Side-chain edits to a minibinder against a DUF86 domain-containing protein

A tyrosine on a loop of the target, a DUF86 domain-containing protein, marks a site where aromatic side chains lie among acidic ones. The binder is a 73-residue helical protein that meets this site mainly through its second helix. All structures and binding effects described here are computational predictions, not measurements.

Target sequence: MRRSDLDFLLDIKTECEVIIRHTGNKSFQEFFENELLSRAIERSLEIIGKASKSVSELMKKEHSKIEWKKIAGLRDVIIHQYFGVDYDLIWDVIHNKVPDLYDQIIKILKAKT

Starting binder sequence: GEEEAKREFLRLYEIYLPEFRRLVSAGGGKLARNTYASILKIYRAARDGRISYSEALEDLLAVVERYRRRAAQ

Folding the sequences together gives this model.
Amino acid sequence: MRRSDLDFLLDIKTECEVIIRHTGNKSFQEFFENELLSRAIERSLEIIGKASKSVSELMKKEHSKIEWKKIAGLRDVIIHQYFGVDYDLIWDVIHNKVPDLYDQIIKILKAKT
Amino acid sequence: GEEEAKREFLRLYEIYLPEFRRLVSAGGGKLARNTYASILKIYRAARDGRISYSEALEDLLAVVERYRRRAAQ
């Protein structure tokens, strides 16, 4: 594994842990009403998207079960809009897609140690 | 003017935010959830000076009208 890929995978892992830890017991209303929480988690999603874009093509091919292109697109969904954004999609990503991604990243990291 | 727009925006915000909060609490679908979150974001943008209250008023009316049109289908 390239050192840069390791760094990107660790970034993804760390941000997934932040999201899971802080949103797992929240409703849609509790999440969006908490301005500090929602801004922090949106930032974490942006970091995941950026790191996923930067992972090498070899790593992406070796782990094609991960939806690298969709994950890399999270940044574009989140940035620059305050209405017209699909907040329900963001909510689904947080509760359904992030835990799945986390599990897959952990498997990669364990196989490479 | 801007002061009149602010007064009208806040008046409508105090009406609409609780209405959409109730819709979401009652199991409202994607449309209600997206409208609720949009209203919060519009308010915060105006409060923080990222948009004018005249813009916020236009945006609030637009997002509520979009909800009404789609919910009536």

Each variant is made from, and compared with, the parent, meaning the best design up to that point. Edits always refer to the binder.

1. Carrying Leu40Val, the binder is predicted to interact with the target more weakly than the parent does. Leu40, in helix 2, packs against target Phe32 and Glu33, whereas valine only grazes Phe32. The shorter side chain probably cannot span the gap. The edit is dropped.

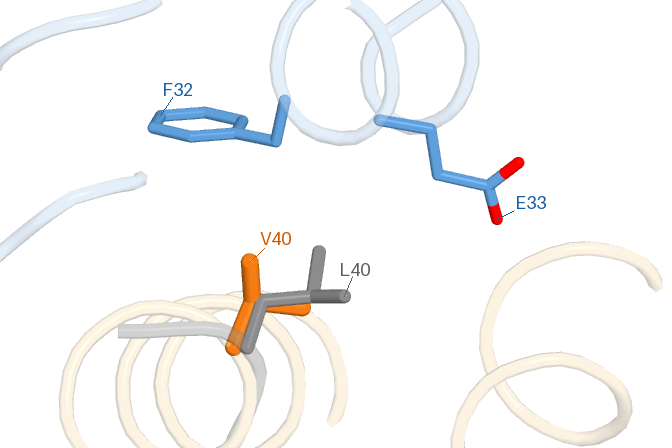
Leu40Val beside target Phe32 and Glu33, with the old side chain gray, the new one orange and target residues blue. These views use one predicted model apiece and draw its polar contacts as dashes; only those that persist from model to model count as bonds in the text.

2. Modelled against the parent, Lys41Leu looks like an even trade. In helix 2, leucine gives up the lysine's salt bridge to target Glu42, keeps its packing on Tyr82 and Tyr87, and adds His80. Elsewhere the binder loses contacts with target Phe32 and Phe83 and gains others with Phe28 and Tyr82. New nonpolar packing may offset the lost charge pair. The parent stays.

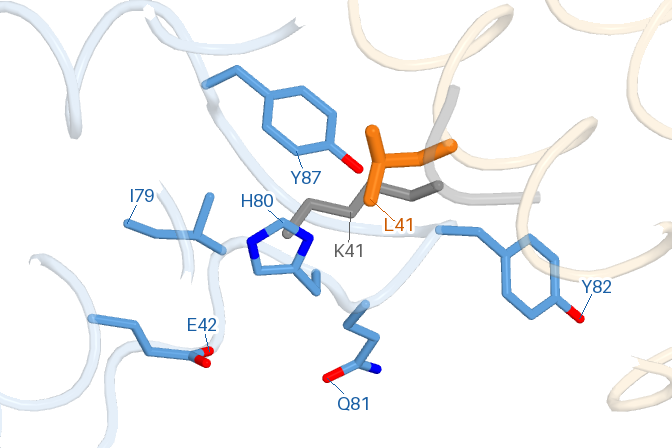
Lys41Leu with target Glu42, His80, Tyr82 and Tyr87.

3. The variant with Arg44Glu and Arg47Ala is expected to bind far less avidly than the parent. Both helix 2 arginines form salt bridges with target Glu35, and Arg44 also hydrogen-bonds to the backbone of target Phe32 and Glu33. The variant has no reliable modelled pose, so its contacts are unknown. Replacing two positive charges with a negative and a neutral side chain plausibly disfavors this acidic patch, although the edits cannot be separated. Both are discarded.

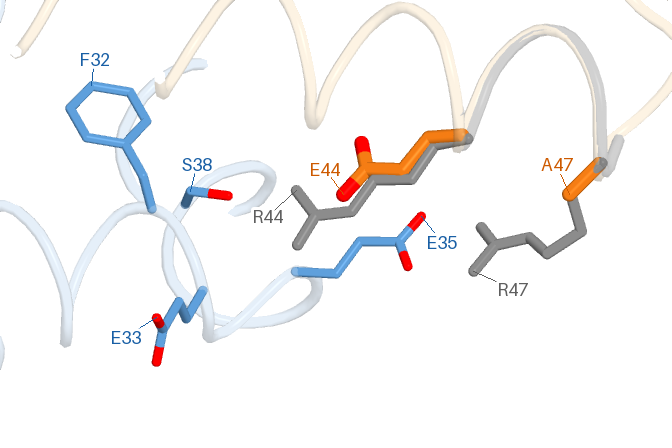
Arg44Glu and Arg47Ala, laid onto the parent's pose, near target Phe32, Glu33, Glu35 and Ser38.

4. When Arg33Ala, Lys41Tyr and Asp59His are introduced, the predicted complex is weaker. Ala33, in helix 2, still touches target Phe28 but lacks the salt bridge to Asp88. Tyr41 packs on target Phe32 in place of the lysine's contacts with Glu42, Tyr82 and Tyr87. His59, in helix 3, stays on target Phe83. Binder Lys30 switches from target Asp86 to Asp88, and binder Asn34 loses hydrogen bonds to both. This disturbed polar network may explain the loss, but no single edit can be blamed. None is kept.

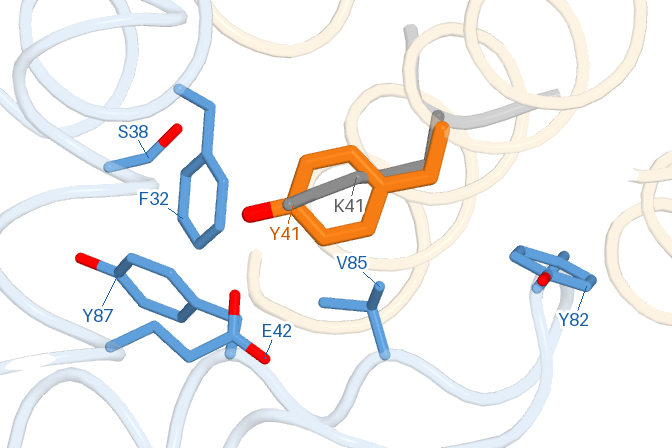
Lys41Tyr with target Phe32, Glu42, Tyr82 and Tyr87.

5. Computed binding is greatly reduced by the combination of Ser25Asp, Lys30Asp and Asp59Arg. Asp25, in helix 1, preserves the hydrogen bond to target Gln29, and Arg59 still packs on target Phe83. Position 30, in helix 2, loses its salt bridge to target Asp86 and now holds a negative charge near Asp88. Repulsion there is the most evident candidate cause, though it is not tested alone. The parent is unchanged.

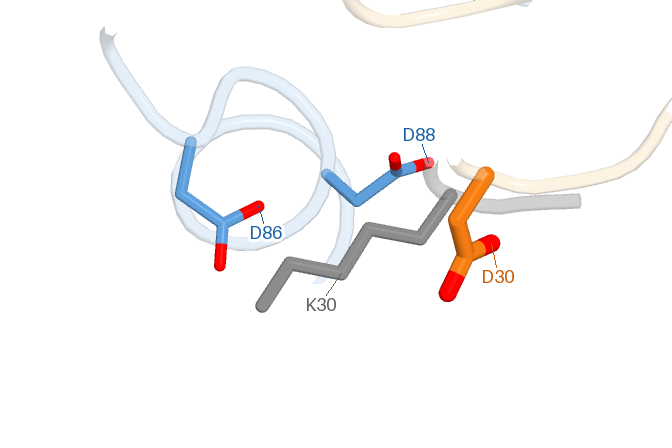
Lys30Asp with target Asp86 and Asp88.

6. All told, the Asp48Asn variant is expected to bind much as the parent does. Asp48, in helix 2, lies near the like charge of target Glu35, while the neutral asparagine scarcely meets that residue. Binder Ala45 gains contact with target Tyr82, and binder Leu40 loses contact with Glu33. Any repulsion relieved appears to be minor, and the edit is not adopted.

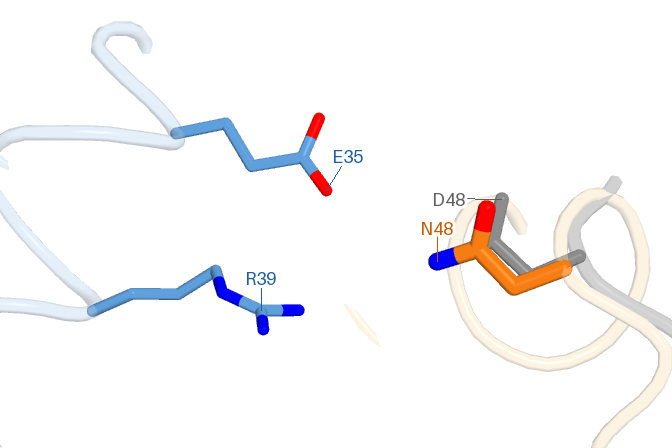
Asp48Asn with target Glu35 and Arg39.

7. Carrying Ser25Gly, the binder forms a predicted interaction that roughly matches the parent's. The serine's hydrogen bond to target Gln29 disappears, leaving only marginal contact. That bond probably contributes little, as is common where water can substitute. Ser25 remains.

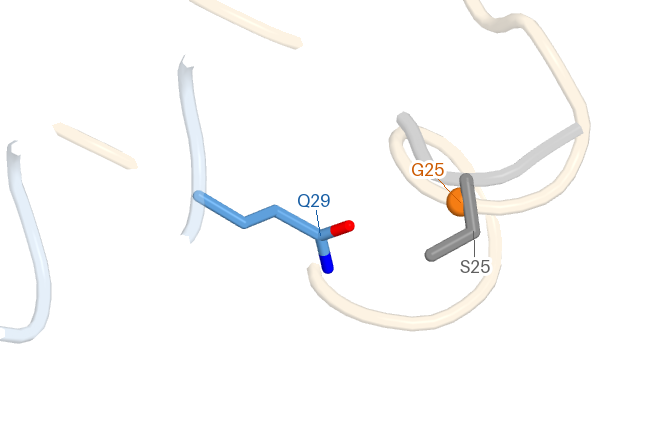
Ser25Gly with target Gln29.

8. In the model, Tyr36Leu looks like an upgrade. Tyr36, in helix 2, packs on target Gln29 and Glu33 and hydrogen-bonds to the latter; leucine retains only the Gln29 packing. Meanwhile, binder Arg21 gains packing on target Glu33, and binder Ala45 on Tyr82. The tyrosine's hydrogen bond may not repay the cost of shedding water, although the contacts do not fully explain the gain. This variant becomes the parent.

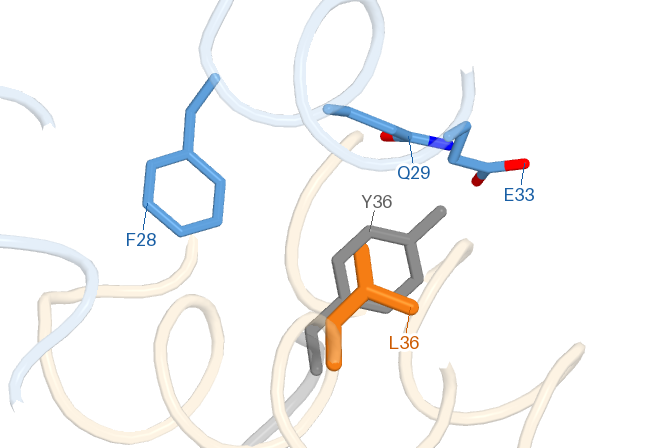
Tyr36Leu with target Phe28, Gln29 and Glu33.

9. The variant with Lys30Gln, Ala37Ser and Asp59Asn is predicted to bind much less avidly than the parent. Gln30 replaces the salt bridge to target Asp86 with a hydrogen bond. Ser37, in helix 2, keeps target Phe32 and Tyr87 but loses Phe28, and nearby binder Leu40 loses Phe32. Asn59 remains on target Phe83. Either the lost charge or a hydroxyl placed among aromatic rings could be responsible. The edits are set aside.

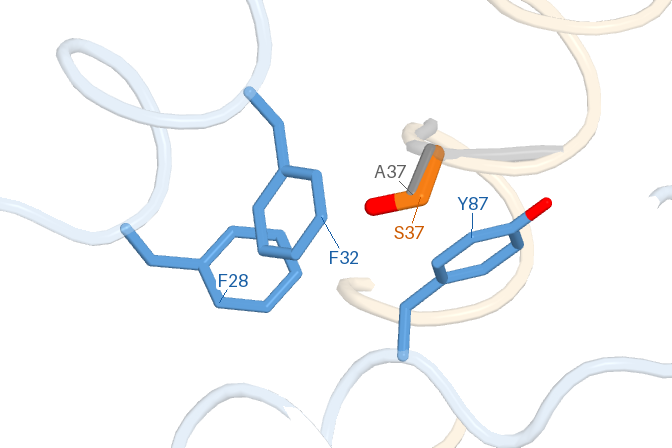
Ala37Ser with target Phe28, Phe32 and Tyr87.

10. When Leu36Phe and Asp59His are introduced, the modelled complex is tighter. Phe36 extends the leucine's packing on target Gln29 to Phe28 and Glu33, offering a broad ring without the original hydroxyl. Binder Arg21 also gains contact with target Gln29. His59 packs on target Phe83 as the aspartate does, while binder Ile42 leaves it. The wider packing is a plausible cause, but neither edit is isolated. Both pass into the new parent.

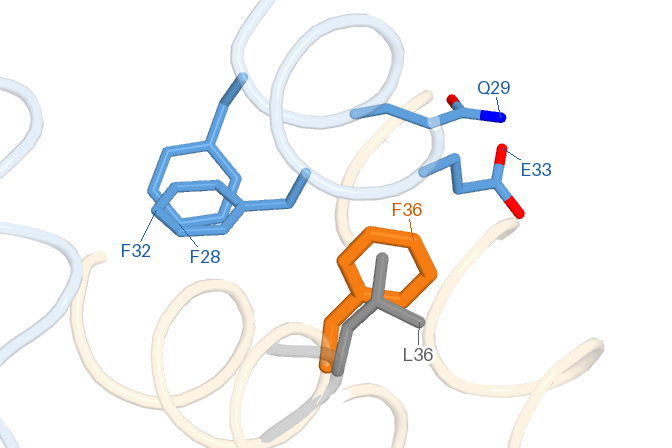
Leu36Phe with target Phe28, Gln29, Phe32 and Glu33.

11. Evaluated alone, Arg33Asn neither helps nor hurts predicted binding. Asparagine keeps the packing on target Phe28 and exchanges the salt bridge to Asp88 for a hydrogen bond and packing. A neutral donor seems sufficient here. The parent is retained.

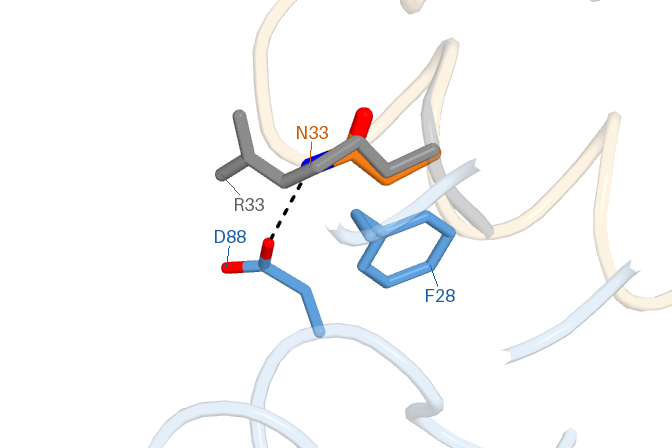
Arg33Asn with target Phe28 and Asp88.

12. Overall, the Leu40Ile variant is predicted to bind no differently from the parent. Isoleucine maintains contact with target Phe32 and Glu33. New contacts, from binder Val24 to target Phe28 and from binder Lys41 and His59 to Tyr82, bring no net benefit. Since valine is also branched near the backbone, its poorer showing in variant 1 probably reflects size. Leu40 stays.

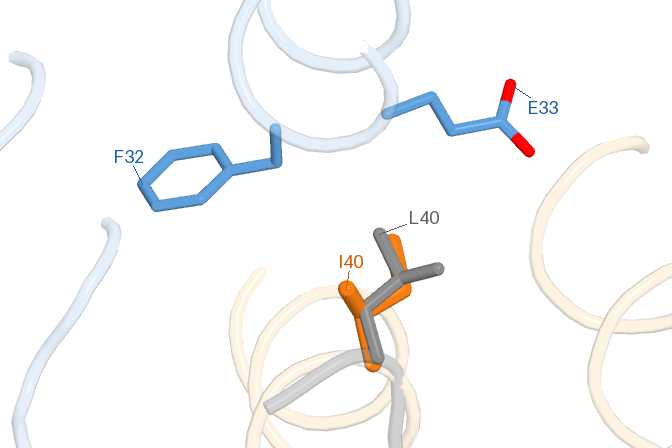
Leu40Ile with target Phe32 and Glu33.

13. Carrying His59Gln, the binder is expected to hold the target about as firmly as the parent does. Both side chains pack on target Phe83, so this contact seems not to require a ring. The edit is not taken forward.

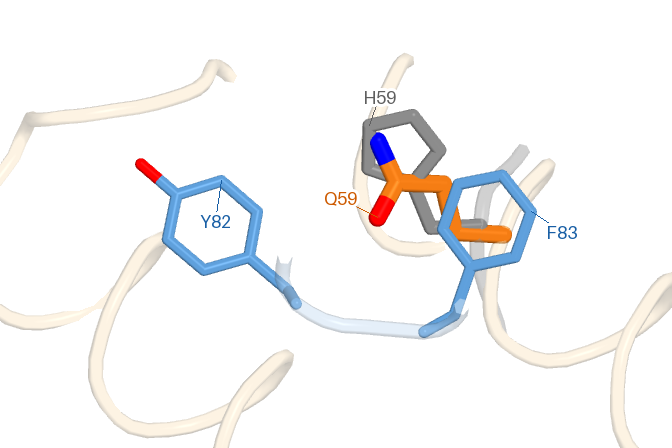
His59Gln with target Tyr82 and Phe83.

14. Modelled together, Arg33Asn, Lys41Phe and Ala62Glu look like an improvement. Asn33 behaves as in variant 11, and position 62, in helix 3, makes no persistent target contact before or after. Phe41 gives up the salt bridge to target Glu42, keeps Tyr87, and adds Phe32, Ile79, His80 and Tyr82. Binder Val24 and His59 gain target Phe28 and Tyr82, respectively, while binder Val63 loses Phe83. Because Arg33Asn alone is neutral, a ring filling this largely aromatic pocket is the likeliest explanation, though Ala62Glu may contribute indirectly. The variant becomes the parent.

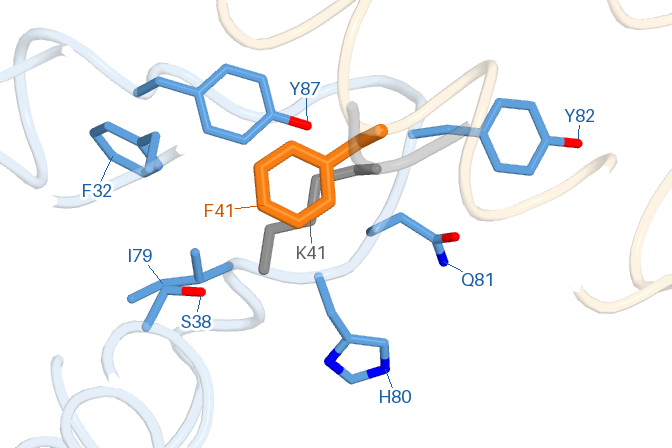
Lys41Phe with target Phe32, Ile79, His80, Tyr82 and Tyr87.

15. The Arg47Tyr variant is predicted to bind less avidly than the parent. The salt bridge to target Glu35 is lost, and tyrosine finds no lasting partner. Binder Arg44 gains a hydrogen bond to target Ser38 and binder Asp48 a salt bridge to Arg39, but packing on target Phe28, Ile79 and Asp88 diminishes. With variant 3, this suggests that positive charge near Glu35 matters. Arg47 is kept.

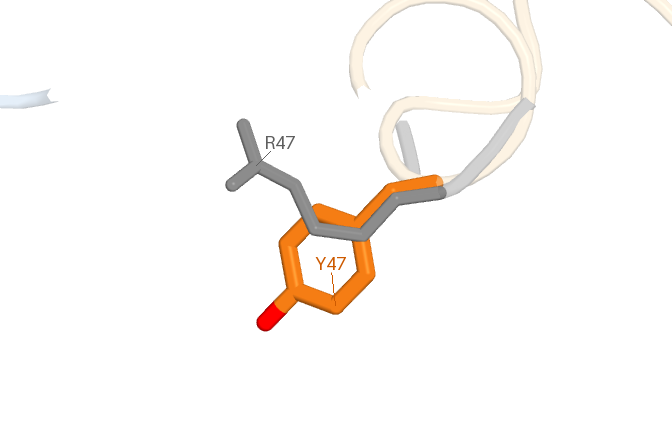
Arg47Tyr, with the parent laid onto the variant's pose and no target residue near enough to draw.

16. When Ala37Val and Arg50Lys are introduced, the predicted complex is far weaker. Val37 adds target Phe32 to the alanine's contacts with Phe28 and Tyr87, but binder Val24 and Phe36 lose Phe28, and binder Asn33 loses packing on Asp88. In the binder loop, Arg50 only brushes target His80 and Tyr82, and lysine makes no stable contact. Valine may wedge the surfaces apart, although its effect is not isolated. Neither edit is kept.

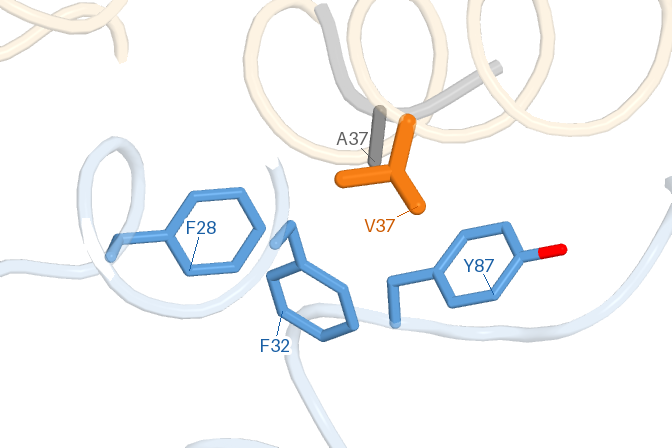
Ala37Val with target Phe28, Phe32 and Tyr87.

The best design is variant 14, which differs from the start by Arg33Asn, Tyr36Phe, Lys41Phe, Asp59His and Ala62Glu. Its interface is modelled with confidence, and its predicted binding is far better than that of the starting binder.

Final binder sequence: GEEEAKREFLRLYEIYLPEFRRLVSAGGGKLANNTFASILFIYRAARDGRISYSEALEHLLEVVERYRRRAAQ

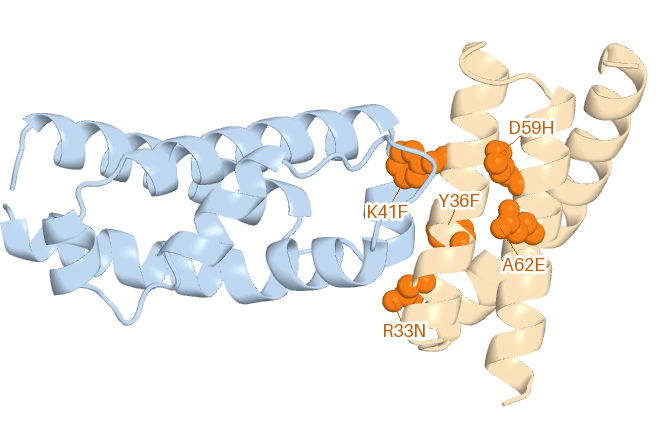
The final complex, with the target pale blue, the binder pale orange and side chains that differ from the start as orange spheres.

For this target, the predictions favor a nonpolar face on binder helix 2, flanked by positive charges. The best design has phenylalanine at 36, against target Phe28, Gln29 and Glu33, and at 41, among target Phe32, Ile79, His80, Tyr82 and Tyr87. Position 40 suits leucine or isoleucine, and position 37 appears best left as alanine. At one end, binder Arg44 and Arg47 pair with target Glu35. At the other, binder Lys30, Asn34 and either arginine or asparagine at 33 engage target Asp86 and Asp88. Binder positions 25, 48 and 59 tolerate the single edits tried. The predictions disfavor shortening Leu40 and replacing Arg47 with tyrosine. On the evidence of combined edits only, they also argue against acidic residues at 30 or 44, loss of charge at 30, and a polar or bulkier side chain at 37.